Biochemist: The target is a protein adenylyltransferase from Methanobacteriaceae, possibly just one domain of it.

Target sequence: MNRELLLKVTQKLRNDERVIFAYLYGSAARGTMREDSDVDIAVFLESPENDPLLEAGISLELEQILDRSVDVRIINHAPAIFINQVLKDGILLISKDDRLRINFEVKNMNEYLDFLPIIKAYDKKRSERYGIG

Starting 81-residue minibinder: SRERFARKFAKAFNRAVDMGMPPQKILERLKEIANGTGSARLIVELLENDPILKRRWELIQKGLPQKLSPEELLRFLEAKN

This is the structural model for those sequences.
């Protein structure tokens, strides 16, 4: 993604009072983006509501800047496995409260680690049953 | 693109209606989106003035389920505004 466009997106998110921190993730963050790929953005909001028009509204505003598809995901209550996927390859775009962000990251890492033995046991059992190695 | 906008807008609108969001809250959100996007502004104008979309909005306000299709929205956005 063009550095100038990334800066414009970052500034738009910084100026949005609702947004506390945000990440770029997915193919755009990994540098494997195709021309028709979505730009994936995760946002943590001050007051998340179960409101599909709120998420879509942020997405539509960013699409005007990027002139391409943007998928905005509100992550305040997303599953820890998803958060860890974002953090693995994601790029921090803005952070207005570093302490809140770090606490969120640690909380979700701890939750993921709690599930990891269960995930490994399931994957091992499935591999043994079907011979997938 | 207007096709991408129509699909995303219609999906979010229909979910808001299906969840039972109060019509006044839906309109408030639409106007917020309209402040930031020209296509949303056109849709708000259509809901207020277009005979077809205005009727749909009036039915939603009366509690009758109505849906917007992405294809229908796209035709309005391309043909009229």

How does the binder sit?

Structural biologist: Every structure and binding outcome here is a computer prediction, not a measurement. The binder's first two helices lie against a target helix running from P52 to Q64. Binder A12, A16, I26 and L30 surround target L53, while binder F5 and T37 meet target L60. At one end, binder R29 forms salt bridges with target E49 and D51; at the other, binder R4 and K8 pair with target E63.

Biochemist: Is binding gained or reduced with the binder mutations R7K, E32M and I60V?

Structural biologist: Gained, by a large predicted margin, so this becomes the running best. In helix 2, E32 only grazed target R18, whereas M32 packs against target L54, plausibly a better partner for a nonpolar chain. Binder T37 also gains a backbone hydrogen bond to target Q64, though binder L30 leaves target L53. Binder positions 7 and 60 make no steady contact, but their mutations may share the credit.

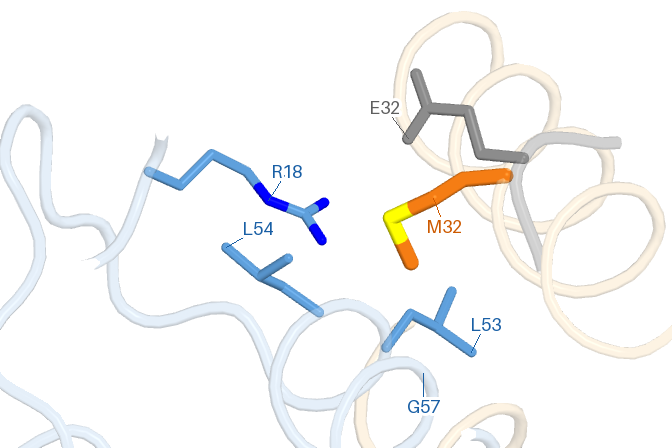
E32M beside target R18, L53, L54 and G57, with the old side chain gray, the new one orange and the target's residues blue. Here and below, any dashes link polar atoms that lie close in one sampled model; the discussion ignores those that don't recur across predictions.

Biochemist: What is your verdict on F5Y, M19V, K25N and R29Q: a help, a hindrance or neither?

Structural biologist: A hindrance, in the prediction. Binder Y5 still meets target L60, but V19 loses methionine's reach to target N50. In helix 2, N25 and Q29 give up salt bridges to target E49 and D51 respectively. Neutral amides probably suit that acidic loop less well than positive charges.

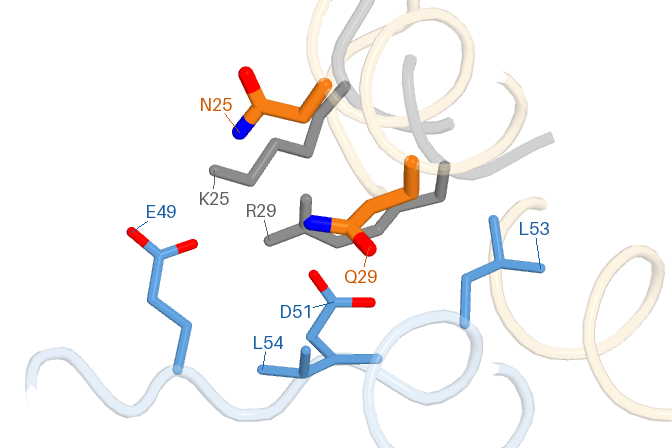
R29Q and K25N near target E49, D51, L53 and L54.

Biochemist: Would a design with K8R, A12M, M32F and I33L bind less well than the running best?

Structural biologist: Yes, far less well by prediction, with no reliable placement on the target. Binder K8 paired with target E63 and hydrogen-bonded to the target's V70 backbone; arginine keeps the charge but changes the geometry. Binder A12 sat against target P52 and L53, where methionine may not fit. The helix 2 mutations also reshape contacts with target L54 and G57, so blame is uncertain.

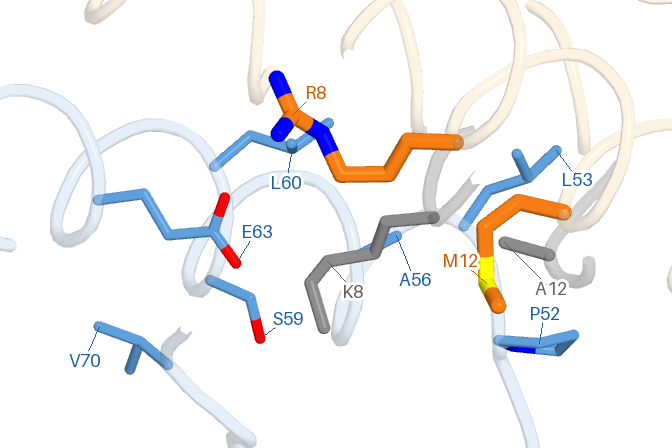
K8R and A12M laid onto the earlier pose, near target P52, L53, S59, L60, E63 and V70.

Biochemist: Might R4T, I26L and M32F be expected to make binding poorer?

Structural biologist: Yes, much poorer binding is expected, and the pose becomes uncertain. Binder R4 formed salt bridges with target E63 and D67, which short, neutral threonine cannot replace. Binder L26 and F32 stay nonpolar, but their shapes may fit target L53 and L54 less well.

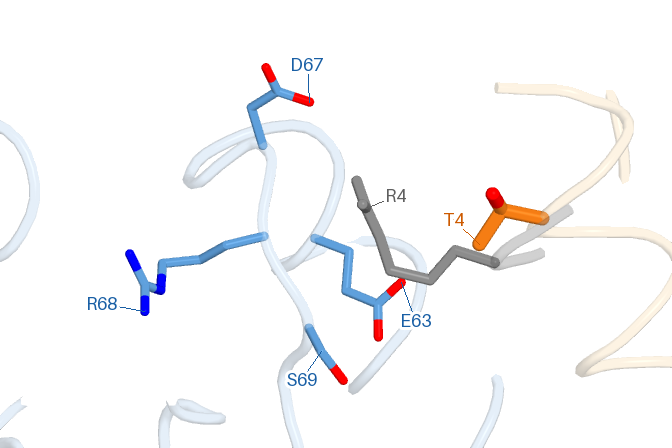
R4T laid onto the earlier pose, beside target E63, D67, R68 and S69.

Biochemist: Will the target be bound less tightly after K7R, V17F and N35Q?

Structural biologist: Yes, far less tightly, the model says, and it finds no convincing pose. None of these positions touched the target steadily, so the contacts don't explain it. A bulky F17 might disturb the binder's own packing, but that is a guess.

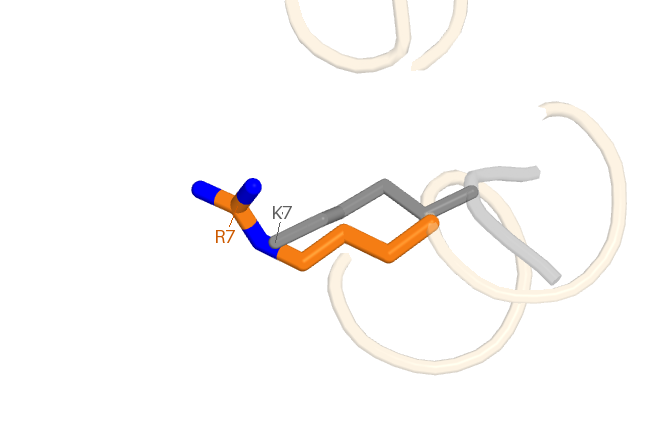
K7R, with no target residue close enough to be drawn.

Biochemist: Does a design with R15K, A16M, K25I and I26T bind more tightly than the running best?

Structural biologist: No, it is predicted to bind much less tightly, without a dependable pose. Binder R15 lay against target P52, and both A16 and I26 against target L53. Methionine could crowd that leucine, while threonine offers it less nonpolar surface. K25I also removes the charge that paired with target E49.

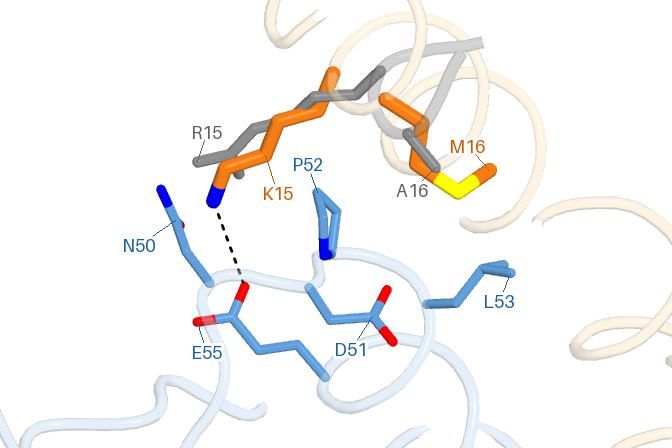
R15K and A16M beside target N50, D51, P52, L53 and E55.

Biochemist: Is binding gained or reduced with M21V, N35H, L59E and Q61K?

Structural biologist: Gained, in the prediction, and this design becomes the running best. In the loop after helix 1, binder M21 rested on target D51 and P52; the shorter valine only brushes them and N50. Binder A16 now reaches target P52, perhaps reflecting closer seating. The other mutations make no steady contact, so the source of the gain is unclear.

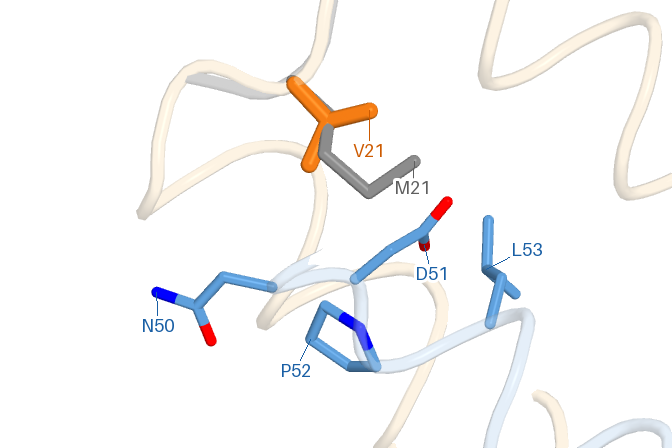
M21V beside target N50, D51, P52 and L53.

Biochemist: Do F9Y, A12E and A16G help, hinder or do neither?

Structural biologist: They hinder greatly in the model, leaving no trustworthy pose. Both binder alanines nestled against target P52 and L53. Glutamate brings bulk and charge to that nonpolar patch, while glycine removes the contacting methyl group and tends to loosen helices. Binder F9 had no steady target contact.

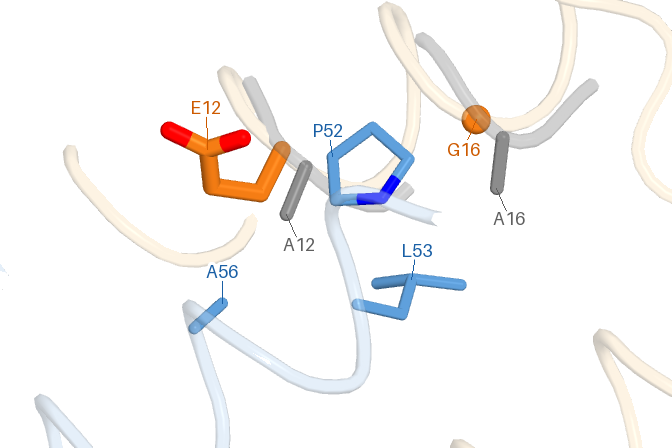
A12E and A16G facing target P52, L53 and A56.

Biochemist: Would K8Y, A12L and I26L make it bind less well?

Structural biologist: Yes, far less well as computed, with no settled placement. Tyrosine cannot reproduce binder K8's salt bridge to target E63, and L26 alters the shape presented to target L53. Nonpolar leucine at binder position 12 fares no better than glutamate, suggesting that size matters there, though neither change comes alone.

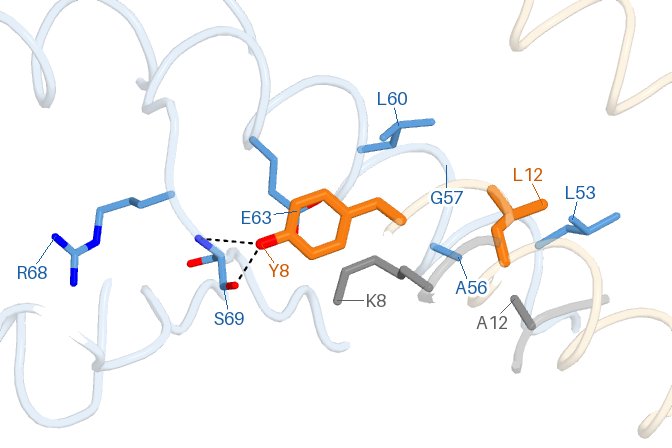
K8Y and A12L near target L53, A56, G57, L60 and E63.

Biochemist: Might F9Y, V21S and K25R be expected to weaken binding?

Structural biologist: Yes, poorer binding is expected, although a pose survives. Binder Y9 grazes target L60, but S21 loses valine's light contacts and binder A16 slips off target P52. Binder R25 merely brushes target E49 and D51, without lysine's salt bridge to E49. Keeping the charge apparently doesn't guarantee the pairing.

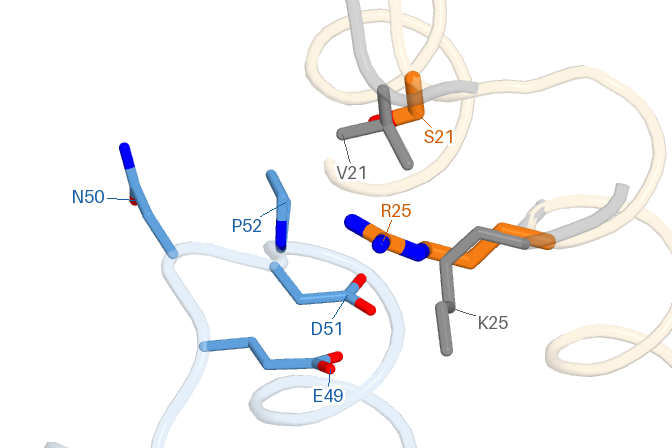
K25R and V21S near target E49, N50, D51 and P52.

Biochemist: Will the target be held less tightly after K8W, F13Y, K25N and I26M?

Structural biologist: Yes, much less tightly in the prediction, and the placement is unreliable. Binder W8 and N25 lack the charges that paired with target E63 and E49. Binder F13 and I26 both touched target L53, so an added hydroxyl and a differently shaped chain may disturb that nonpolar cluster.

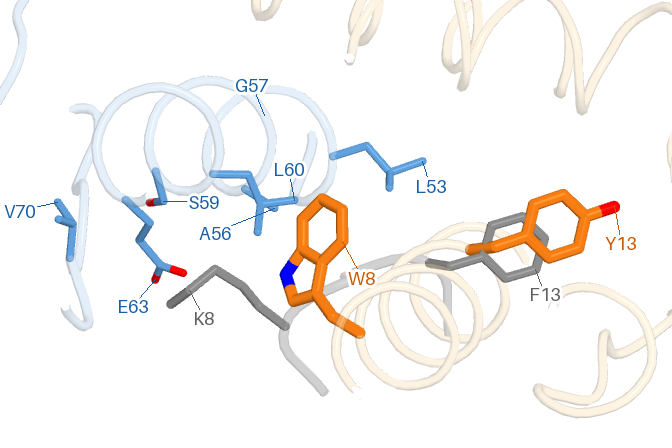
K8W and F13Y laid onto the earlier pose, near target L53, S59, L60, E63 and V70.

Biochemist: Does a design with F5E, R15W, M32W and G36K bind more tightly than the running best?

Structural biologist: No, far less tightly by prediction, though it still docks. Binder W32 spreads from target L54 onto R18, G57 and I58, binder K36 packs against target E61, and binder W15 stays on target P52. Broader contact need not mean better fit: binder A16 loses target P52, and E5 puts a charge against target L60, probably a poor substitute for phenylalanine.

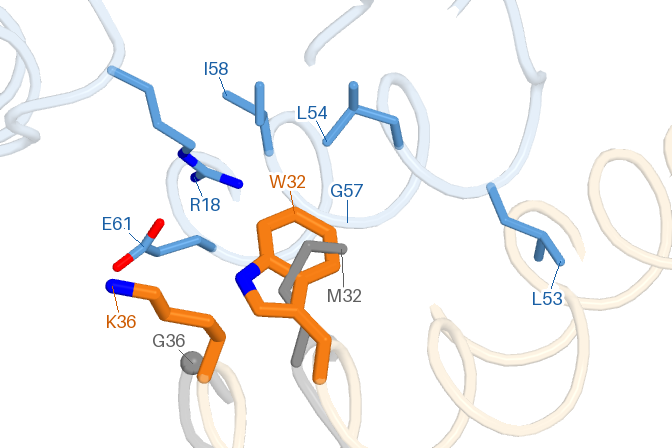
M32W and G36K near target R18, L54, G57, I58 and E61.

Biochemist: Is binding gained or reduced with F5L, K8Y, F9D and A16I?

Structural biologist: Sharply reduced, the model says, with no credible pose. Binder L5 offers target L60 a smaller surface, Y8 again removes the charge facing target E63, and I16 may crowd target P52 and L53. Aspartate at binder position 9 could also destabilize helix 1.

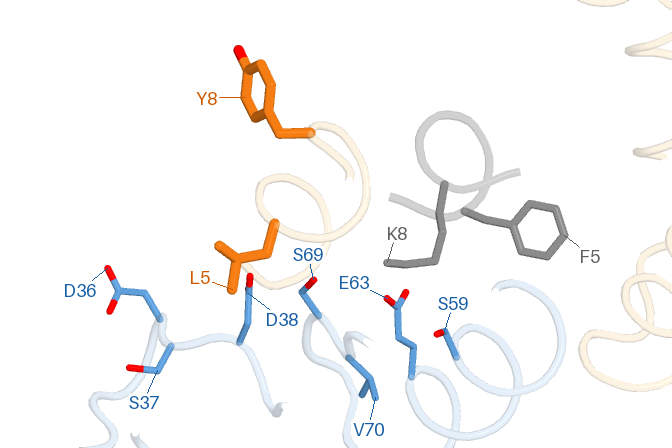
K8Y and F5L laid onto the earlier pose, near target D36, S37, D38, S59, E63, S69 and V70.

Biochemist: And your verdict on F5Y, F13Y, M32I and I33A?

Structural biologist: A large predicted hindrance, with the pose in doubt. Binder I33 covered target L53 and G57; glycine has no side chain, so alanine may leave a gap there. Branched binder I32 may fit target L54 less well than flexible methionine, and the tyrosines add hydroxyls near target L60 and L53. F5Y keeps a pose in an earlier design, so it is unlikely to be the whole cause.

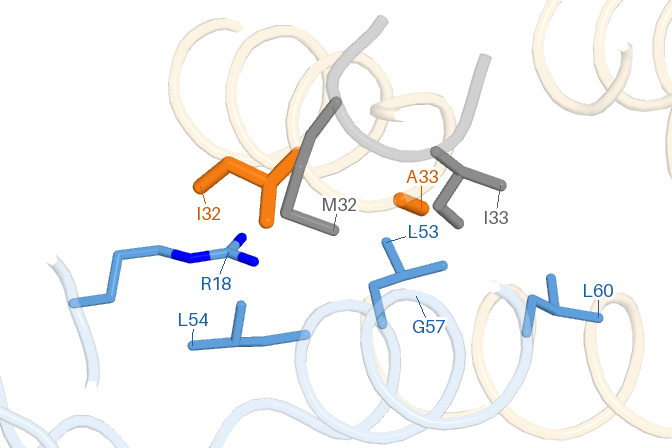
M32I and I33A near target R18, L53, L54, G57 and L60.

Biochemist: Would A10R, K67P and R75K bind less well than the running best?

Structural biologist: No, about as well in the prediction, and the running best stays. These binder positions, in helix 1, a later loop and helix 5, have no steady target contact before or after, which fits the unchanged outcome.

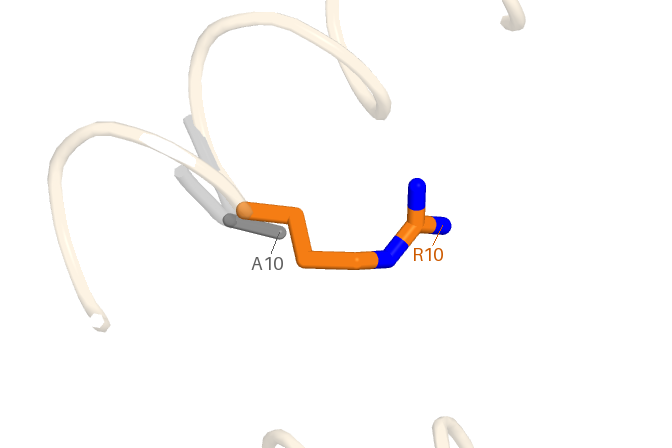
A10R, with no target residue near enough to be drawn.

Biochemist: Might A12I, P22S, R29H and M32S be expected to bind more poorly?

Structural biologist: Yes, far poorer binding is expected, with no clear placement. Mostly neutral histidine is unlikely to replace binder R29's salt bridges to target E49 and D51. Binder S32 offers target L54 little nonpolar surface, and I12 again adds bulk against target P52 and L53. Binder P22 had no steady contact.

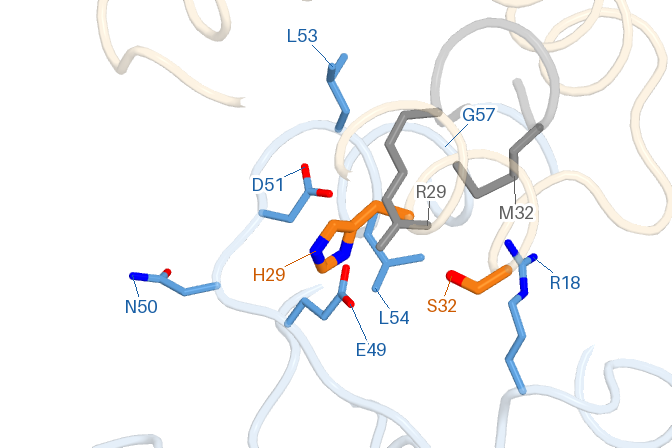
R29H and M32S laid onto the earlier pose, near target R18, E49, D51, L53 and L54.

Biochemist: Will the target be bound less tightly after R15Y, R29S and T37M?

Structural biologist: Yes, much less tightly as modelled, though it remains docked. Binder S29 hydrogen-bonds to target D51 and touches L53, but loses both salt bridges and the contact with L54. Binder M37 keeps threonine's packing partners without the backbone hydrogen bond to target Q64, while binder Y15 still meets target P52. The lost polar pairings are the likeliest cause.

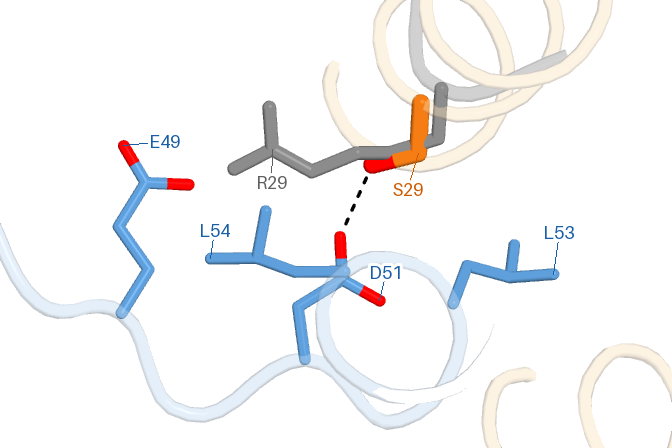
R29S beside target E49, D51, L53 and L54.

Biochemist: Does a design with R4N, R29Y and I33W bind more tightly than the running best?

Structural biologist: No, predicted binding is far weaker, and no pose is dependable. Binder N4 and Y29 remove positive charges at opposite ends of the site, facing target D67 and the target's E49 and D51. Tryptophan may also be too large for binder I33's place against target L53 and G57.

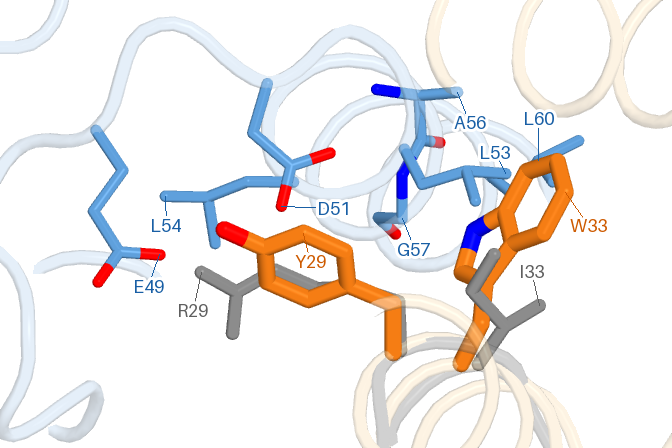
R29Y and I33W laid onto the earlier pose, near target E49, D51, L53, L54, G57 and L60.

Biochemist: Which design is best overall?

Structural biologist: The one carrying R7K, E32M and I60V together with M21V, N35H, L59E and Q61K. It is predicted to bind far better than the start, with a confidently modelled interface.

Final sequence: SRERFAKKFAKAFNRAVDMGVPPQKILERLKMIAHGTGSARLIVELLENDPILKRRWEEVKKGLPQKLSPEELLRFLEAKN

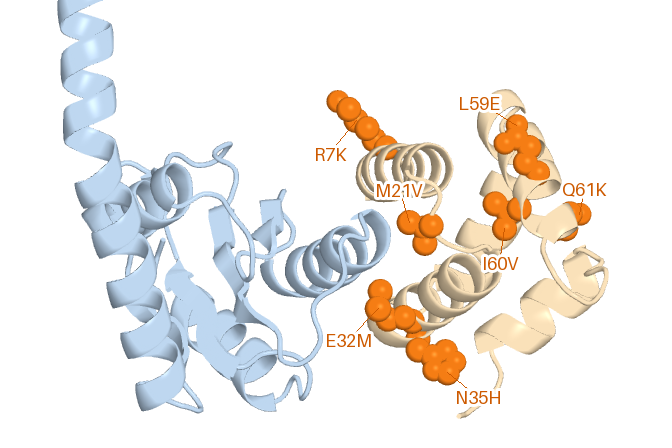
The final complex, with the target pale blue, the binder pale orange and side chains that differ from the start as orange spheres.

Biochemist: What does this target want from a binder?

Structural biologist: The predictions favor a closely fitted nonpolar center with positive charges at both ends. Binder A12 and A16 provide small side chains against target P52 and L53, with binder F13, I26 and I33 completing the packing around L53. Flexible binder M32 covers target L54, binder F5 covers target L60, and binder T37 keeps a backbone hydrogen bond to target Q64. Binder K25 and R29 pair with the acidic loop holding target E49 and D51. At the far end, binder R4 pairs with target D67, and binder K8 with target E63 and the V70 backbone.

The predictions argue against removing those charges, enlarging the alanines, putting polar groups against the target's leucines or adding aromatic bulk at binder positions 32 and 33. Even conservative swaps appear in designs that fare badly. Since mutations always come in groups, each of these preferences remains an inference.